The target is UPF0434 protein DesfrDRAFT_3644, from Desulfovibrionales.

Target sequence: MTINPDLLTILACPKCKGELTVLGEGEGLACKPCGVVYPVRDDIPIMLVEEAVPQAEWDAGKRSVKD

Starting nanobody, numbered sequentially: QVQLQESGGGLVAAGGSLRLSCAASGNTSSIDIEGWYRQAPGKERELVASIINYRMRFYADSVKGRFTISRDNAKNTVYLAMASLKPEDTAVYYCAAVVLPKGLTIGPGVDYEAYWGQGTQVTVSS

The predicted pose of the binder on its target:
Amino acid sequence: MTINPDLLTILACPKCKGELTVLGEGEGLACKPCGVVYPVRDDIPIMLVEEAVPQAEWDAGKRSVKD
Amino acid sequence: QVQLQESGGGLVAAGGSLRLSCAASGNTSSIDIEGWYRQAPGKERELVASIINYRMRFYADSVKGRFTISRDNAKNTVYLAMASLKPEDTAVYYCAAVVLPKGLTIGPGVDYEAYWGQGTQVTVSS
Repeated sequence: MTINPDLLTILACPKCKGELTVLGEGEGLACKPCGVVYPVRDDIPIMLVEEAVPQAEWDAGKRSVKD
Repeated sequence: QVQLQESGGGLVAAGGSLRLSCAASGNTSSIDIEGWYRQAPGKERELVASIINYRMRFYADSVKGRFTISRDNAKNTVYLAMASLKPEDTAVYYCAAVVLPKGLTIGPGVDYEAYWGQGTQVTVSS
């Protein structure tokens, strides 16, 4: 019955290890300290620093660093 | 307030497949995250796979490409399809349901309530 409160710690920003906020209906995971959004592709979050979209570009509609 | 019932564990040969089920009952509409964790003897419990907000799926690197997590929303049941099983996958597998009372924020230090099943043994022989 004991519940471990830290079971969510491995679901964290891959760069800063901080909190992520789920955007929209699960379109992306935002990290406020890093100023980026990790896109979700085919329901799989792309948890790679090099794939993160800057928040300003995400707000403008960008969903991938490619093109 | 949420009860979880696991099934589907057992003994399987290396290279084989197995599908675990986790049926949720009680206040299931409050659940925000569902997942599977595993613990081998003498090891720390580790995340295997999770579904966040009925949609996003995370997988541990050790199981990517071999395991698939899915959900039947009508049955409030989460599945873990395990393929290409290895002896290293031997563990007790636990289903977990997580309620996030302050919204969909994940990571260290986030307030949450978690509910656990009793565990189901998976043994992979060579």

All structures and binding outcomes here were computed rather than measured.

## Mutant 1: CDR2

The binder received S to V at position 50, R to K at 55 and M to N at 56, and the modelled interface improved. The starting design had no reliable placement. Now K55 formed a salt bridge with target D43, N56 hydrogen-bonded to the backbone of target G26, and V50 grazed target L11. No mutation could be credited alone, and all three entered the reference, the best design so far.

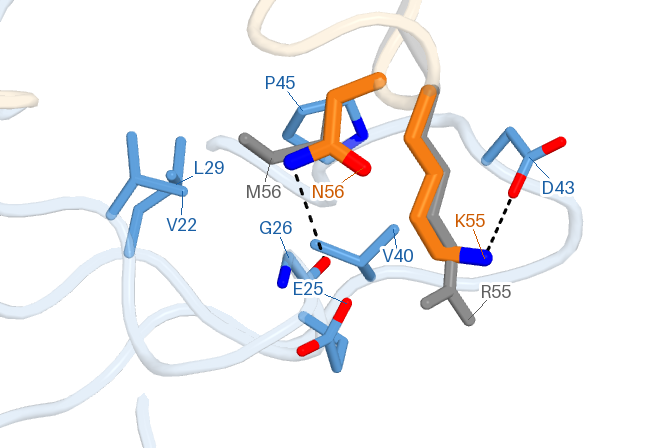
M56N and R55K near target G26 and D43, with old side chains gray, new ones orange and target residues blue. In every panel, a dashed line is a polar contact in that particular model; the text follows the consensus of the predictions, so the two can differ.

## Mutant 2: CDR2 and CDR3

K to R at position 55, I to V at 106 and G to Y at 107 brought a large predicted loss. Binder G107 had made backbone hydrogen bonds with target L8 and L11, where a bulky ring may not fit. The mutant had no dependable binding mode.

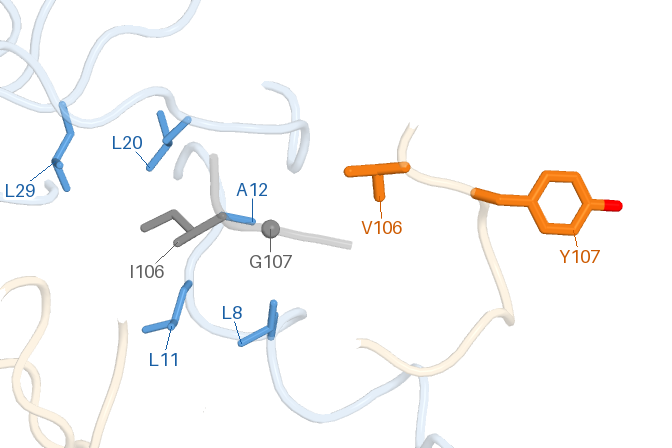
I106V and G107Y on the earlier pose, near target L8, L11 and L20.

## Mutant 3: Tyrosines and a threonine

With Y to L at position 59, T to P at 105 and Y to R at 112, the design underperformed badly in silico. Its placement became uncertain. Binder Y112 had rested against target P5, L7 and L8, a nonpolar patch that probably suits a ring better than a charge.

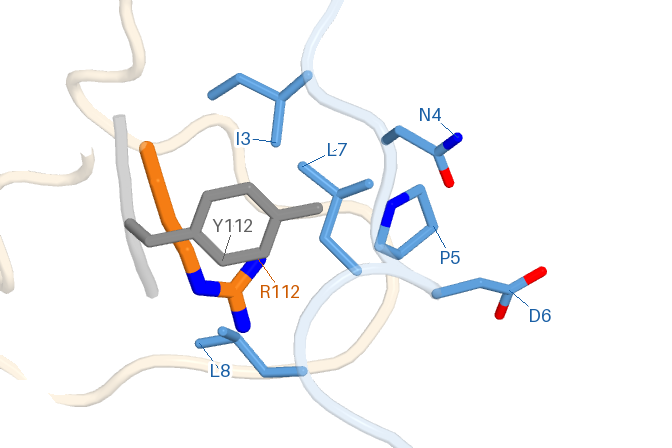
Y112R on the earlier pose, near target P5, L7 and L8.

## Mutant 4: Positions 58 and 104

F to E at position 58 and L to F at 104 were predicted to be very harmful. Binder F58 had covered target I10 and L11, and L104 had met target V22. No convincing complex emerged, perhaps because burying a carboxylate against hydrocarbon is costly.

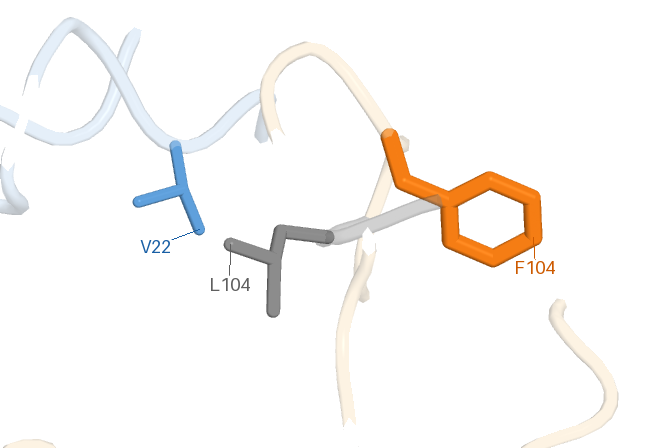
L104F beside target V22.

## Mutant 5: Position 105

T to K at position 105 gave a predicted gain. Threonine had only rested against target E19, whereas the longer, positive lysine formed a salt bridge with it, the likely source of the benefit. Nearby, binder P108 picked up target G18, although V110 lost E19. The reference took on K105.

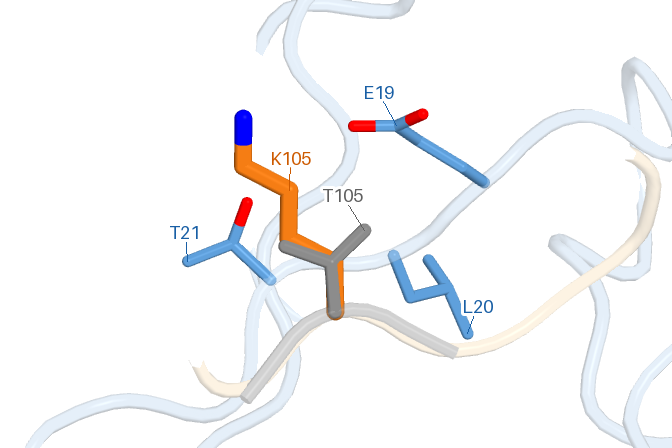
T105K near target E19, L20 and T21.

## Mutant 6: Position 52

After I to H at position 52, the modelled interface deteriorated sharply. Isoleucine had lain against target V22, but with histidine the binder could not be placed reliably. A polar, flat ring was presumably a poor partner for valine.

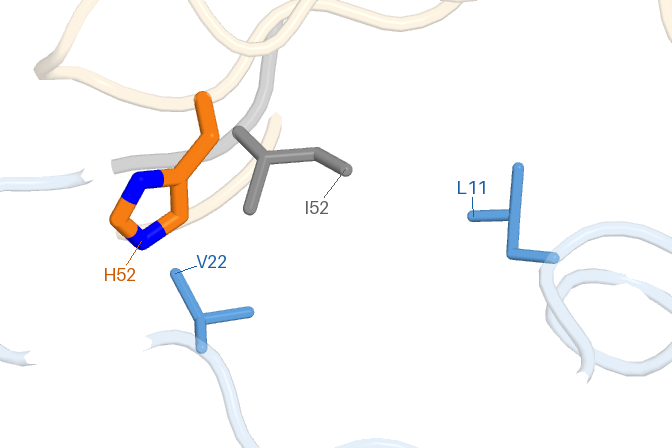
I52H on the earlier pose, near target L11 and V22.

## Mutant 7: Positions 106 and 112

Combining I to F at position 106 with Y to L at 112 was expected to give a much weaker binder. Binder I106 had nestled among target L11, L20 and V22, and Y112 against target L7 and L8. Both replacements were hydrophobic, yet no clear pose remained, suggesting that shape mattered too.

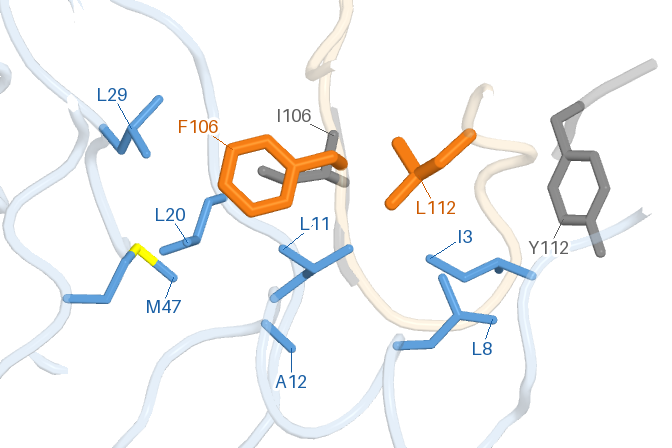
I106F and Y112L near target L8, L11 and L20.

## Mutant 8: Positions 54 and 113

The mutant with Y to K at position 54 and E to T at 113 outperformed the reference in silico. Neither position touched the target consistently, before or after, so their contacts did not explain the result. Elsewhere, binder K105 and V110 gained packing against target E19. Both mutations were carried forward.

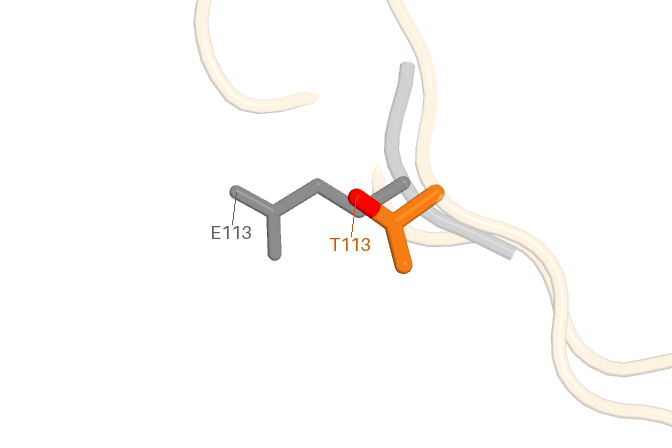
E113T, with no target residue close enough to draw.

## Mutant 9: CDR3

G to R at position 107, P to W at 108 and Y to L at 112 produced a large predicted loss. Binder G107 had bonded to the target backbone, and P108 had lain against target T9, K17 and G18. The mutant lacked a credible pose, possibly because larger residues crowded this close approach.

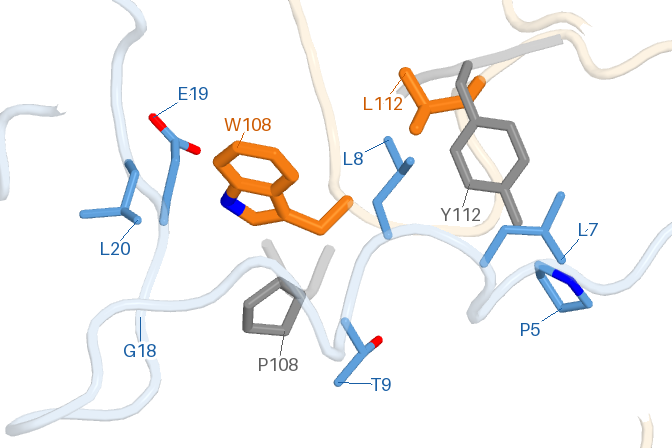
P108W and Y112L on the earlier pose, near target L8, T9 and G18.

## Mutant 10: Positions 58, 98 and 99

F to I at position 58, V to I at 98 and V to T at 99 were together predicted to be helpful. Binder I58 kept phenylalanine's contact with target L11 and exchanged M47 for P45, remaining nonpolar against a nonpolar surface. I98 newly brushed target L7 and L8, while T99, like its predecessor, made no lasting contact. All three joined the reference, their separate contributions unknown.

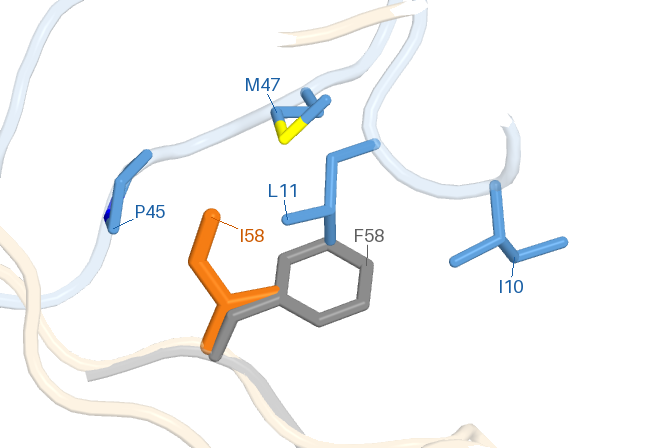
F58I near target I10, L11, P45 and M47.

## Mutant 11: Positions 56, 98 and 112

The modelled interface deteriorated greatly with N to Y at position 56, I to L at 98 and Y to Q at 112. No trustworthy pose was found. Tyrosine may have been too large to reproduce binder N56's hydrogen bond to target G26, and glutamine offered target L7 and L8 less nonpolar surface.

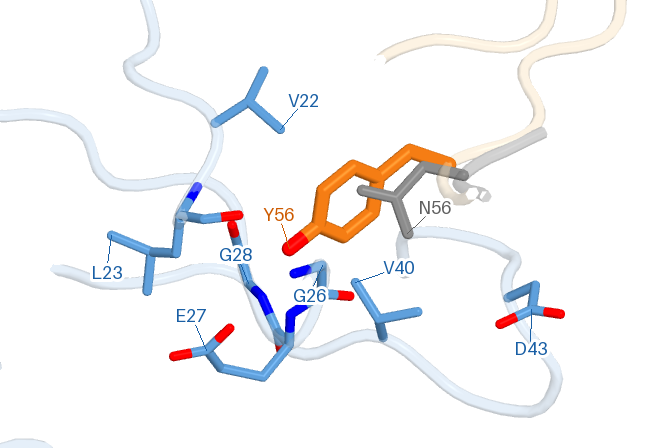
N56Y on the earlier pose, near target G26, V40 and D43.

## Mutant 12: Position 98

I to T at position 98 was expected to make a far weaker binder. Isoleucine had lightly touched target L7 and L8, while threonine met target I3. Other contacts appeared, but binder Y37 and G107 lost their hydrogen bonds to the backbone of L7 and L8. The smaller, polar residue may have unsettled this region.

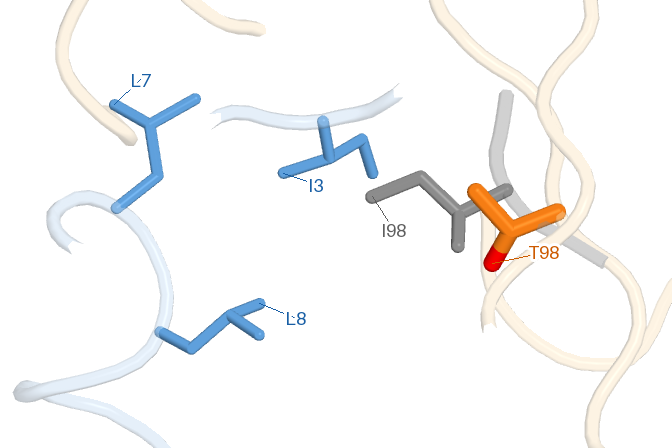
I98T near target I3, L7 and L8.

## Mutant 13: Positions 57, 108 and 114

A design carrying R to H at position 57, P to D at 108 and A to L at 114 underperformed severely in silico. Its binding mode was unresolved. Binder R57 had hydrogen-bonded to the backbone of target D42, which histidine might not reach, and removing P108 from beside target K17 and G18 may have loosened the loop.

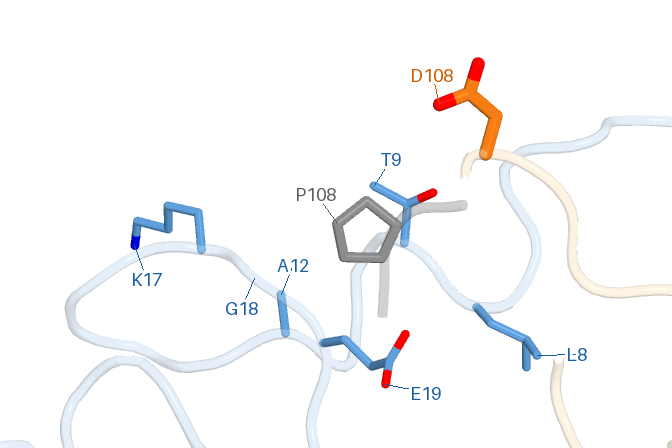
P108D on the earlier pose, near target K17, G18 and E19.

## Mutant 14: Position 57

R to G at position 57 brought a large predicted loss. Glycine retained the backbone hydrogen bond with target D43 but lost arginine's bond to the backbone of target D42. The side chain therefore seemed important, though glycine's flexibility could also have contributed.

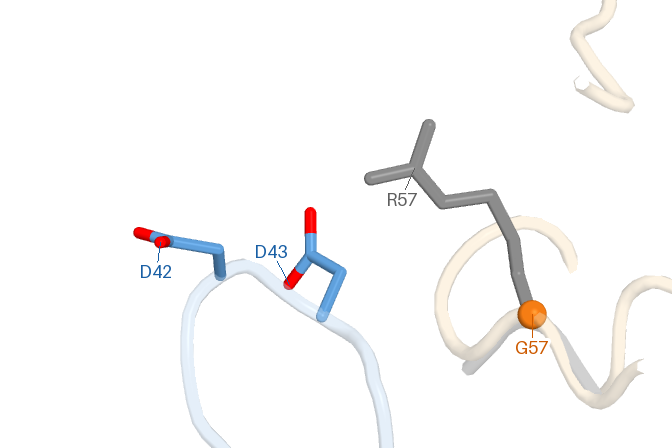
R57G near target D42 and D43.

## Mutant 15: CDR1 and CDR3

I to D at position 33 with K to R at 105 was predicted to be very harmful. The binder no longer had a well-defined placement. Arginine kept the charge that had paired with target E19, so suspicion fell more on aspartate replacing a hydrophobic contact with target L8, though neither was tested alone.

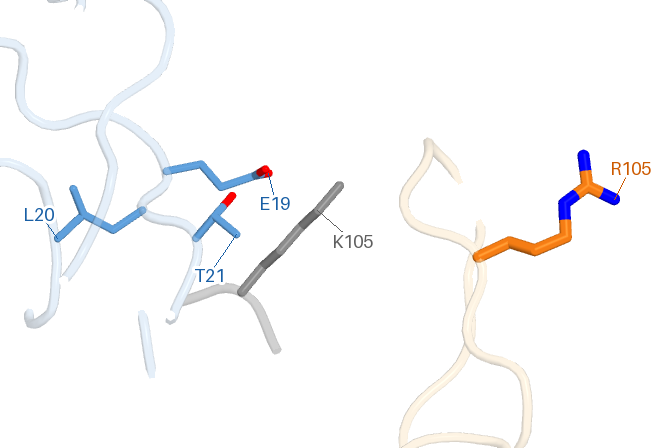
K105R on the earlier pose, near target E19, L20 and T21.

## Mutant 16: Positions 56, 57 and 107

Following N to V at position 56, R to L at 57 and G to H at 107, the modelled interface deteriorated markedly. The pose became unreliable. Valine and leucine side chains cannot hydrogen-bond to target G26 and D42, and histidine added bulk beside target L8.

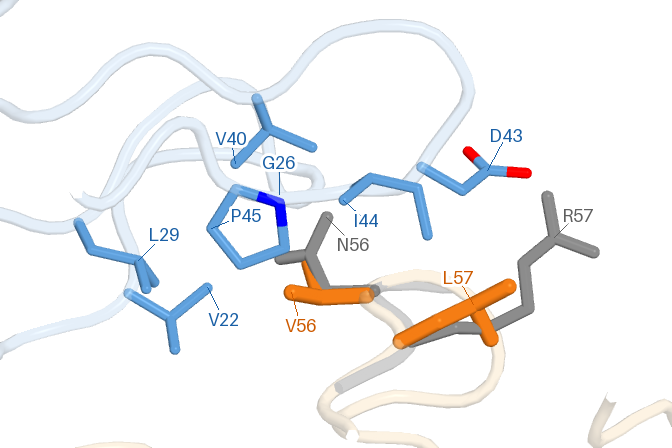
N56V and R57L near target G26, D43 and P45.

## Mutant 17: Positions 55 and 104

With K to R at position 55 and L to G at 104, the design was expected to bind far more weakly. Lysine had rested on target E25 and G26, while arginine bonded to E25's backbone and formed a salt bridge with target D43. Binder G104 kept the backbone bond to target V22 but lost leucine's packing. The pose shifted, and binder I52 and I106 lost target V22 and L20, respectively. The new polar contacts apparently could not compensate.

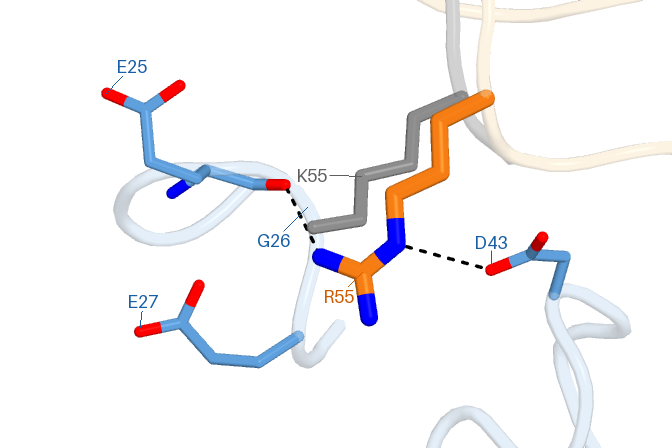
K55R near target E25, G26 and D43.

## Mutant 18: Positions 106 to 108

I to L at position 106, G to P at 107 and P to L at 108 caused a large predicted loss. No convincing arrangement survived. Proline lacks the backbone NH that binder G107 could offer target L8, and the neighboring mutations may have disturbed packing around target L20 and G18.

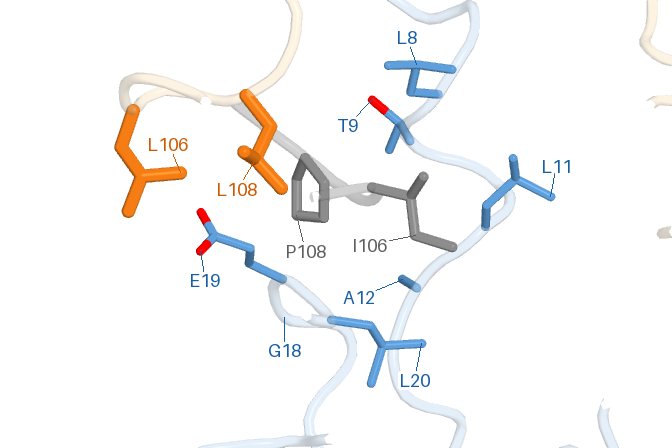
I106L and P108L on the earlier pose, near target L11, G18 and L20.

## Mutant 19: Position 100

The mutant with L to G at position 100 underperformed heavily in silico. Leucine had only grazed target L8, too little to explain why the mutant lacked a reliable pose. It may have supported the shape of CDR3.

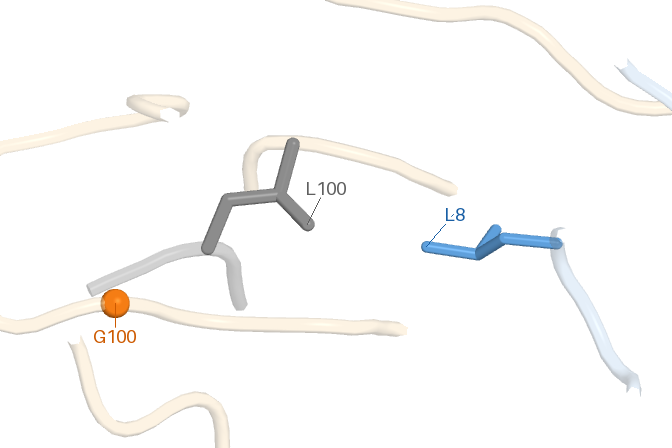
L100G on the earlier pose, near target L8.

## What the target wants

Mutant 10 was the overall best, combining the mutations of mutants 1, 5, 8 and 10. It far outperformed the start in silico, with a confidently modelled interface.

Final sequence: QVQLQESGGGLVAAGGSLRLSCAASGNTSSIDIEGWYRQAPGKERELVAVIINKKNRIYADSVKGRFTISRDNAKNTVYLAMASLKPEDTAVYYCAAITLPKGLKIGPGVDYTAYWGQGTQVTVSS

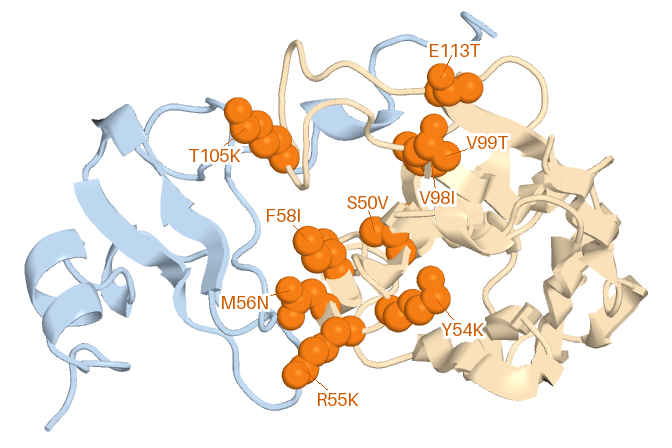
The final complex, with the target pale blue, the binder pale orange and side chains that differ from the start as orange spheres.

The predictions favored close-fitting hydrophobic side chains. Binder I33, Y37, V110, Y112 and W116 covered target L7 and L8, while binder L47, I52, I58, L104 and I106 covered the surface formed by target I10, L11, L20 and V22. In CDR3, binder L104, I106 and G107 also hydrogen-bonded to the target backbone, in a stretch that seemed to need a small residue at 107 and proline at 108.

Among polar residues, the models favored binder K105 opposite target E19, N56 and R57 bonding to the backbone of target G26 and D42, and K55 beside target E25.

They argued against polar replacements for binder I52 or I98, and against glycine at 57 or 100. Less certainly, since these came in combinations, they disfavored charges on the hydrophobic surface, bulk at 107, and replacing I106 or Y112.